A binder for this site on the cystatin-2-like protein of gars (Lepisosteidae) has a mixed chemical problem to solve. It must cover greasy methionine, valine and tryptophan side chains, offer hydrogen bonds to exposed loop backbone, and accommodate nearby charges of both signs. All structures and binding outcomes here were computed, and none was tested experimentally.

Target sequence: MGLVWYSFCGLVCFAFLKASTQMVGDIREASVDDPGVLKSAQFAVDEYNKASNDMYLSKLIKITYAKQQVVNGIKYYLGVELGHTECEKRNFSDACSCNLPPSQDQTIFCRFEVLVVAWRNETTLLSMSC

Starting binder: GLSKEEVAKEIKDKEKKNPDYFKDTFKNLDFSPDDVVLLADVYDEYGSKNSEYGQGLYKIKGTNIAALYPQRKKDDKFEIEDMALIPEEELQ

This is the structural model for those sequences.
């Protein structure tokens, strides 16, 4: 009984320890006018709405800062201000389909990390902190 | 994208600055510009090769070196701002 447990734990720990041997780029400032920044911010807002327990969608007010890093893809570090809307999630597929303006009074600030692997058409939310 | 000469030069410059990393990570460091192969000429989510922003994914034949370069077009020329080096077996 105990030997099987130790074997599983050992294999899992070894797999996690073999992380990255990549030489990644520096974290650099990115323009909020960069289409990759804007698309990544909108993707992160959509993921926020999916994870939120709020019955209403939140929308992007502005991107406060953007940074990027070349890794196995482009990693974006985004500071985003979101505003609450009167769009009910059950009636809208995403924040872009909501035609109501975001509240300037009910706002939150979120930090997102988004990985874009363009040659695989893959976008992943790596971190969300609101 | 970038020329084969530019890609080879940037990789060799990184090797000179980080010799132990290259020796520990990559199998063969003896290559020339002719070994550079463009795997993907990847552009931003808009799919335009004329976009100001994009990235090129390169491989070096006979090695396990892959390099990812973000490309930024300014004044009708691409600028290299940074590079990532990825062992080909780790490439996503």
């Amino acid at each position: 009984m105990g030997l099987v447990w130790y074997s599983f734990c050992g294999l899992v720990c070894f797999a996690f320890l073999k992380a990255s041997t990549q030489m990644v780029g520096d974290i650099r400032e990115a323009s909020v006018d960069d289409p990759g920044v804007l698309k990544s911010a909108q993707f992160a807002v959509d993921e926020y709405n999916k994870a939120s327990n709020d019955m209403y969608l939140s929308k992007l007010i502005k991107i406060t800062y953007a940074k990027q890093q070349v890794v196995n893809g482009i990693k974006y570090y985004l500071g985003v201000e979101l505003g609450h809307t009167e769009c009910e999630k059950r009636n809208f597929s995403d924040a872009c389909s909501c035609n109501l303006p975001p509240s300037q009074d009910q706002t939150i600030f979120c930090r997102f990390e988004v990985l874009v692997v363009a040659w695989r058409n893959e976008t992943t939310l790596l971190s969300m902190s609101c | 994208g970038l020329s084969k000469e530019e890609v080879a030069k940037e990789i060799k410059d990184k090797e000179k600055k980080n010799p132990d990393y290259f020796k520990d990570t990559f199998k063969n460091l003896d290559f020339s510009p002719d070994d550079v192969v463009l795997l993907a000429d990847v552009y931003d989510e808009y799919g335009s090769k004329n976009s100001e922003y994009g990235q090129g994914l390169y491989k070096i034949k006979g090695t396990n070196i892959a390099a990812l370069y973000p490309q930024r077009k300014k004044d009708d020329k691409f600028e290299i701002e940074d590079m990532a080096l990825i062992p080909e077996e780790e490439l996503q």

Every mutation was made in the binder, on the best design so far.

## Mutant 1: N28D, V42S, I86V

The N28D, V42S, I86V mutant's predicted affinity sank below that of the starting design. Binder V42 had rested against target A118 and W119, but serine reached only A118. Shortening binder I86 kept target Q22 and lost N72, while position 28 had no steady contact either way. Reduced nonpolar coverage was a plausible cause, though no single mutation could be blamed.

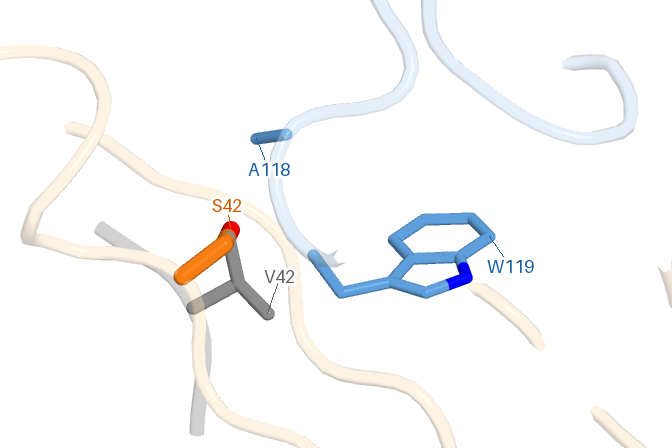
V42S near target A118 and W119, with the old side chain gray, the new one orange and target residues blue. Dashes in these pictures mark polar contacts in a single prediction; some don't hold up in repeat predictions, and the text doesn't count them.

## Mutant 2: V42L, Y53S, I86V

Put simply, V42L, Y53S and I86V were predicted to make the binder stick less tightly. Binder Y53 had only grazed target D34, whereas V42 and I86 had made firmer contacts. The mutant had no reliable modelled placement, so the cause remained open.

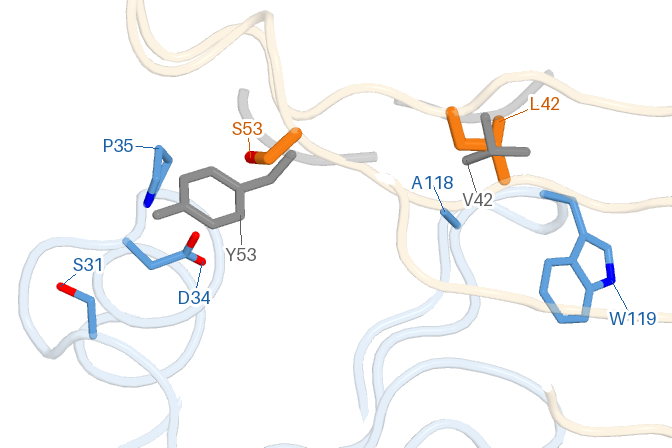
Y53S and V42L with target S31, D34, P35, A118 and W119.

## Mutant 3: L57F, A84G, P87T

L57F, A84G and P87T together raised a flag for a large predicted affinity loss. Binder L57 had touched target W119, A84 had met V70 and V71, and P87 had lain against T21 and Q22. No dependable complex emerged. Glycine removes a methyl group and can loosen a strand, but its share of the loss was unknown.

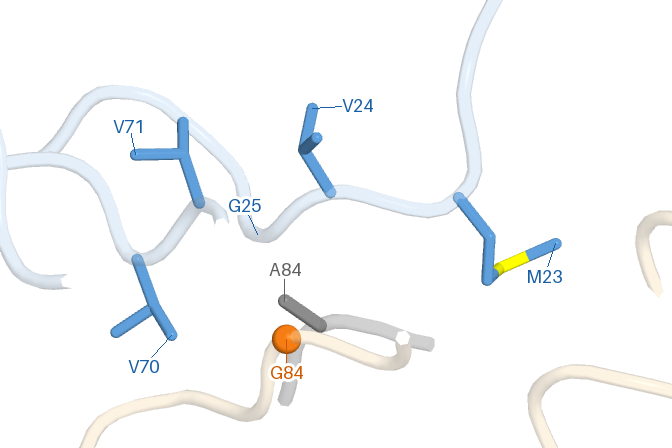
A84G with target M23, V24, G25, V70 and V71.

## Mutant 4: L85A

Once L85A was introduced, the binder was expected to bind more loosely. Binder L85 had held target M23 through both nonpolar contact and a backbone-to-backbone hydrogen bond. The mutant's placement was uncertain, but alanine can still make that bond, which pointed to the missing side-chain bulk.

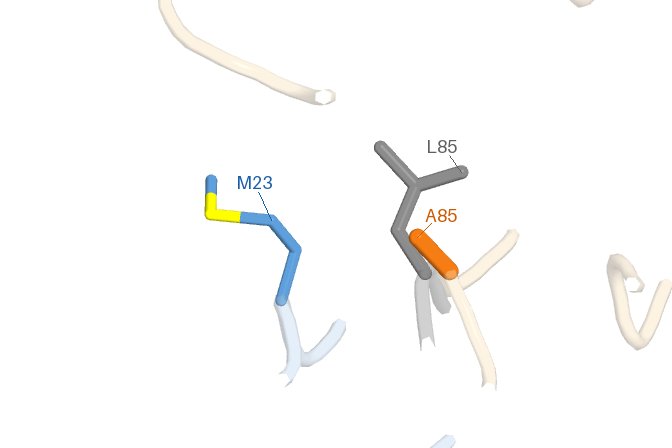
L85A beside target M23.

## Mutant 5: P87N

With P87N in place, the binder appeared to underperform the best design so far in predicted binding. The proline ring, in the binder's fourth strand, had leaned on target T21 and Q22. Asparagine could not be positioned with confidence, leaving no new contacts to explain the decline.

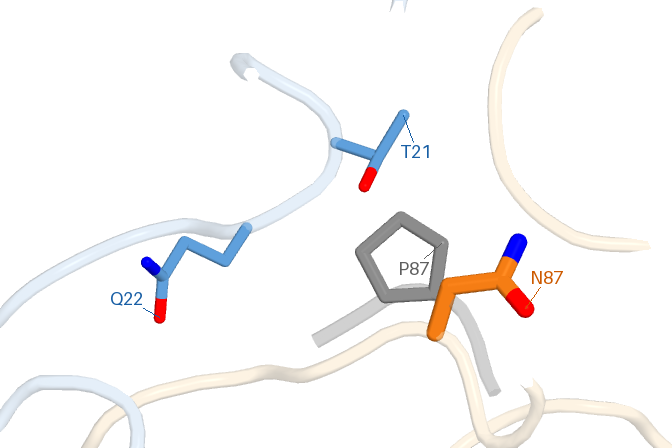
P87N beside target T21 and Q22.

## Mutant 6: P87Q

The binder bearing P87Q was predicted to engage the target about as tightly as the best design so far. Glutamine only brushed target T21, and binder D82 lost its hydrogen bond to the target D26 backbone. New contacts, including binder F22 with target M23 and binder A84 with target V24, may have compensated. Proline thus seemed replaceable, but the starting design was retained.

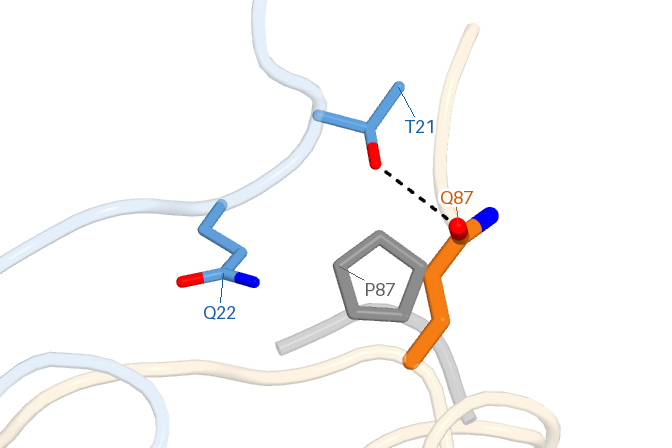
P87Q beside target T21 and Q22.

## Mutant 7: D44E

The D44E mutant's predicted affinity rose far above that of the best design so far. Aspartate in this binder loop had made no steady contact. Glutamate settled against target G36 and formed a salt bridge with K39, while binder Y46 gained contact with target L38. One extra methylene apparently brought the same charge within reach of the lysine. D44E was carried forward.

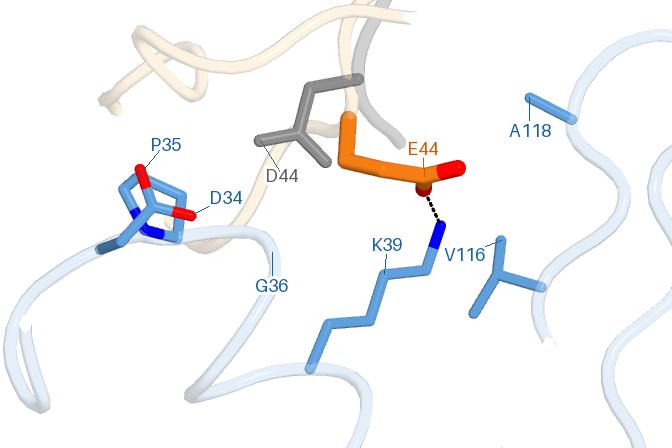
D44E with target D34, P35, G36, K39, V116 and A118.

## Mutant 8: V42L, Y53S, M83L

V42L, Y53S and M83L were predicted to make the binder stick far less tightly. Leucine at binder position 42 added target W119 to its A118 contact, and binder R72 gained a salt bridge with target D34. Binder position 53 still made only glancing contacts, and position 83 retreated from grazing target M23, V24, G25 and V70 to G25 alone. These changes did not account for so large a drop.

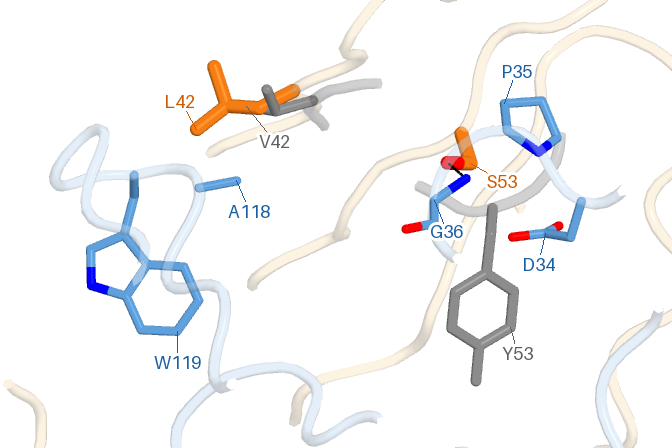
Y53S and V42L with target D34, P35, G36, A118 and W119, the old binder laid onto the new pose.

## Mutant 9: A40S, S48N, Y69F

A40S, S48N and Y69F together raised a flag for a predicted affinity gain. Alanine in the binder's first strand had hardly reached target W119, whereas the slightly larger serine sat against it. Binder positions 48 and 69 had no steady target contact before or after. Closer coverage of the tryptophan may have helped, but was never tested alone. All three mutations were kept.

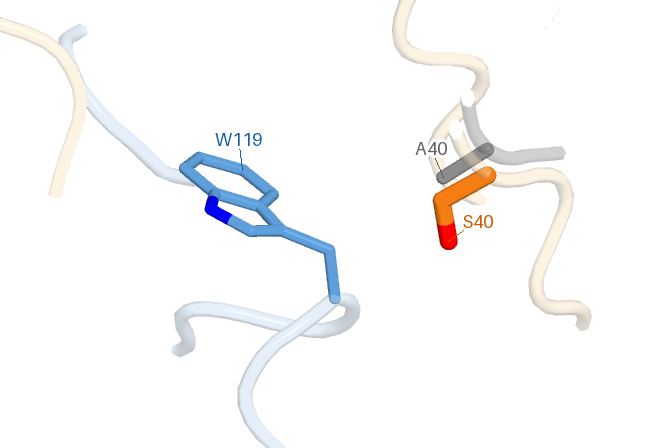
A40S beside target W119.

## Mutant 10: L85A

Once L85A was introduced into this newer design, the binder was expected to bind far more loosely. Alanine kept both the backbone bond and a contact with target M23. However, binder D82 lost target V70, binder P87 lost target T21, and binder E90 lost its hydrogen bond to target Q22, despite gains elsewhere. Leucine's bulk probably helped seat this whole stretch, consistent with the earlier alanine result.

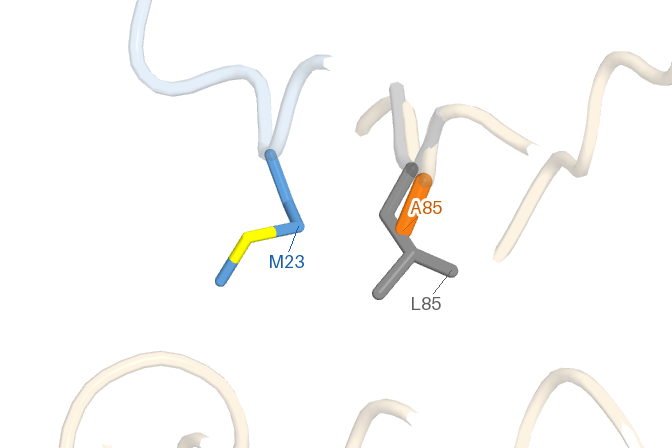
L85A next to target M23.

## Mutant 11: D82N

With D82N in place, the binder appeared to fall far short of the best design so far in predicted binding. Binder D82 had formed a salt bridge with target R28, hydrogen-bonded to the D26 backbone and touched G25 and V70. Neutral asparagine retained only a simple contact with R28. The carboxylate's interactions apparently outweighed any repulsion from target D26.

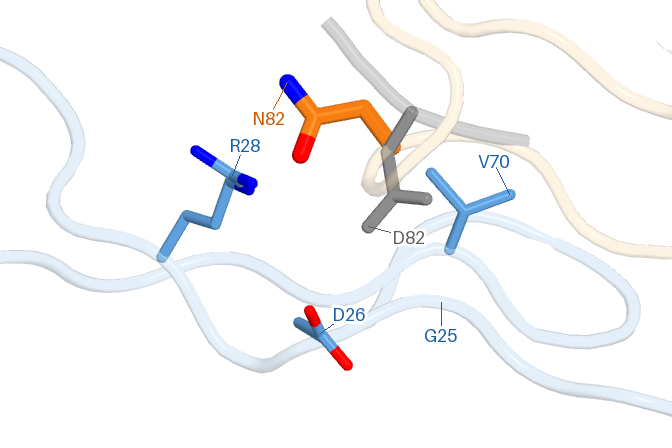
D82N with target G25, D26, R28 and V70.

## Mutant 12: K14Q, Y46E, R72F

The binder bearing K14Q, Y46E and R72F was predicted to engage the target less tightly than the best design so far. Binder Y46 had spread across target P35, L38, K39 and Q42, and glutamate held none of them. Binder position 14 still skimmed target M23, and position 72 had no steady partner. Losing the broad aromatic ring was the likeliest cause, though it was not isolated.

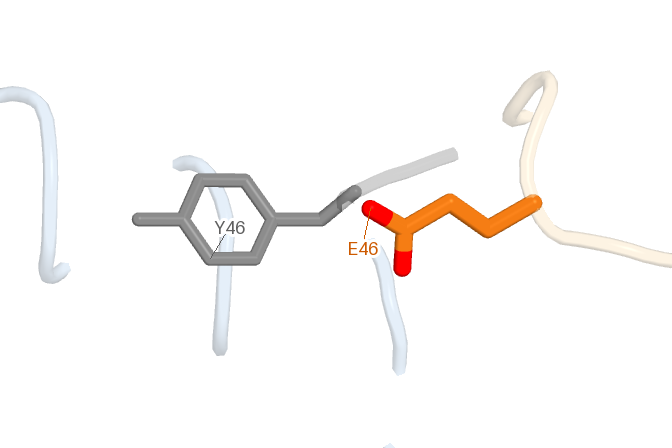
Y46E, with the old binder laid onto the new pose and no target residue close enough to draw.

## Mutant 13: Y21V, D82N, L85E

The Y21V, D82N, L85E mutant's predicted affinity sank far below that of the best design so far, and no trustworthy complex was obtained. Valine could not replace binder Y21's hydrogen bonds to the target T21 and M23 backbone, and glutamate put a charge where leucine had covered M23. D82N had already been costly alone, so the effect of the other two was unclear.

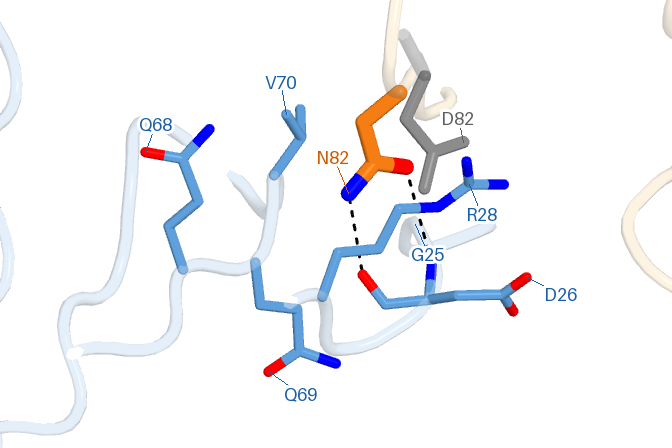
D82N with target G25, D26, R28, Q68, Q69 and V70.

## Mutant 14: L68A, R72Q, E90L

Put simply, L68A, R72Q and E90L were predicted to make the binder stick much less tightly. Trimming binder L68 lost target V70 and G73, leaving only W119. Binder E90 had hydrogen-bonded to target T21, Q22 and N72, whereas leucine merely rested on Q22. The new binder Q72 just grazed target D34. Both lost packing and lost hydrogen bonds could have contributed.

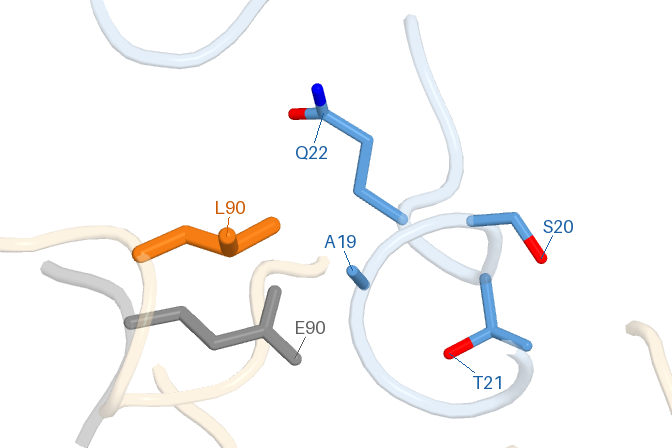
E90L with target A19, S20, T21 and Q22.

## Mutant 15: L57N, L68F, P87V

L57N, L68F and P87V together raised a flag for a large predicted affinity loss. Both binder leucines had touched target W119, and P87 had met target T21 and Q22. Making one leucine polar and the other bulkier may have spoiled the fit around the tryptophan, but the modelled complex was too uncertain to tell.

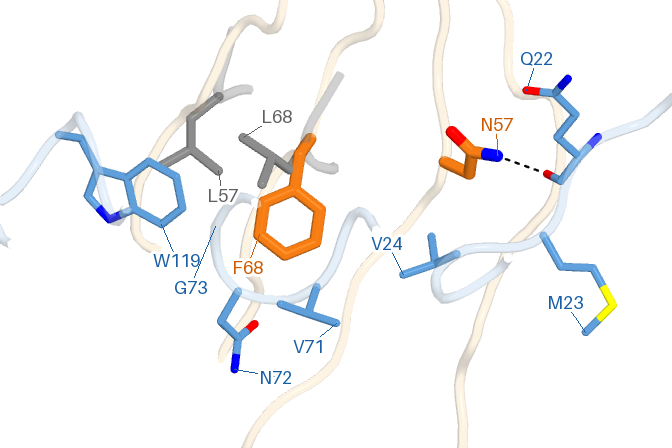
L68F and L57N with target Q22, M23, V24, V71, N72, G73 and W119.

## Mutant 16: Y21H

Once Y21H was introduced, the binder was expected to bind about as before. Histidine in the binder's second helix kept the hydrogen bond to the target T21 backbone and the contact with M23, but lost the bond to the M23 backbone and the packing against T21 and Q22. Binder K14 and F22 moved onto target M23, perhaps offsetting this. Tyrosine was retained.

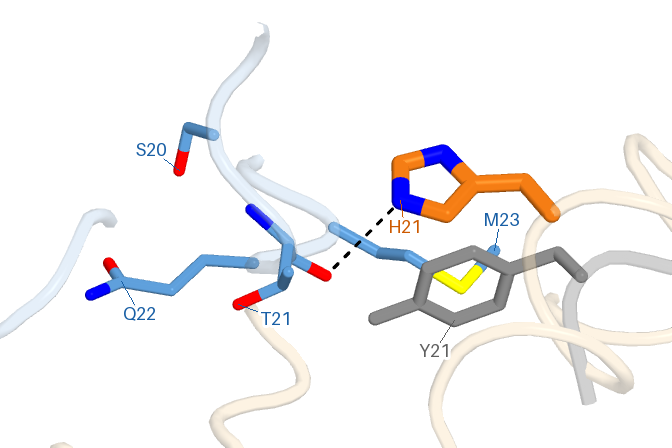
Y21H with target S20, T21, Q22 and M23.

## Mutant 17: K12L, D41E, P70A

With K12L, D41E and P70A in place, the binder appeared to outbind the best design so far in the predictions. Binder positions 12 and 41 made no steady target contact. Binder P70 had pressed on target V70 and I74, which alanine only skimmed. Meanwhile, binder M83 gained a backbone-to-backbone hydrogen bond with target G25, and binder A84 reached target V24, although binder E81 lost its bond to target R28. Removing the proline may have let the neighboring strand settle, but no mutant isolated this. All three mutations were kept.

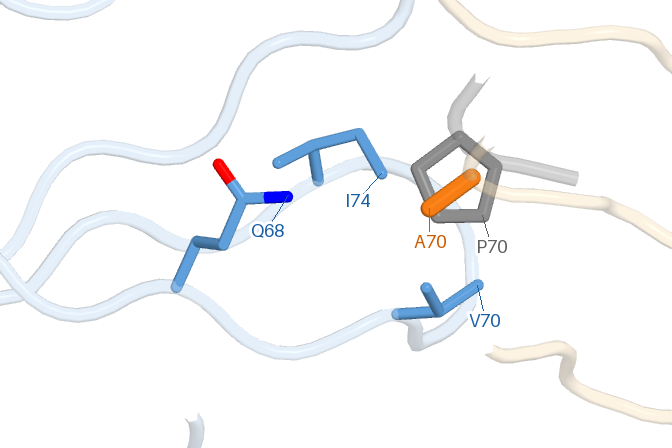
P70A with target Q68, V70 and I74.

## What the predictions favored

The best design overall was mutant 17, carrying K12L, A40S, D41E, D44E, S48N, Y69F and P70A. Its interface was modelled confidently, and its predicted binding was far better than at the start.

Final binder: GLSKEEVAKEILDKEKKNPDYFKDTFKNLDFSPDDVVLLSEVYEEYGNKNSEYGQGLYKIKGTNIAALFAQRKKDDKFEIEDMALIPEEELQ

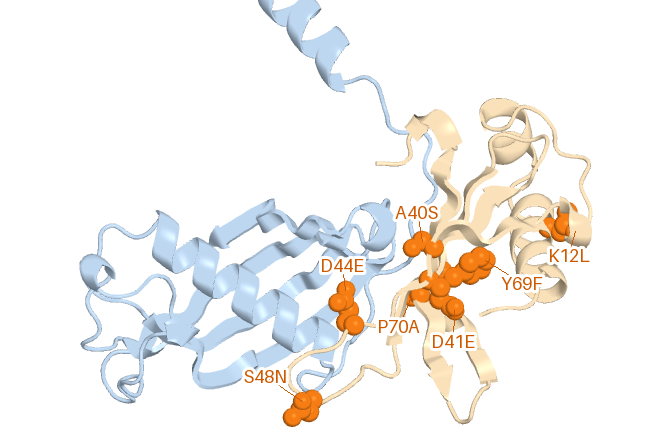
The final complex, with the target pale blue, the binder pale orange and side chains that differ from the start as orange spheres.

The predictions favored a binder strand whose backbone paired with target M23 and G25, with leucine at binder position 85 covering the methionine. They also favored two acidic side chains on the binder: aspartate at 82 for target R28, and glutamate at 44, long enough to reach target K39.

Evidence from combined mutations was less direct. It supported binder L57 and L68 around target W119, with small side chains at 40 and 42, an aromatic Y46 against the helix bearing target P35, and binder E90 hydrogen-bonding to target T21 and Q22. Binder position 21 accepted tyrosine or histidine, and 87 accepted proline or glutamine but not asparagine.

The clearest changes to avoid in the binder were shortening residue 44, neutralizing D82 and trimming L85. Stripping nonpolar contact from around target W119 and P35 also appeared unfavorable.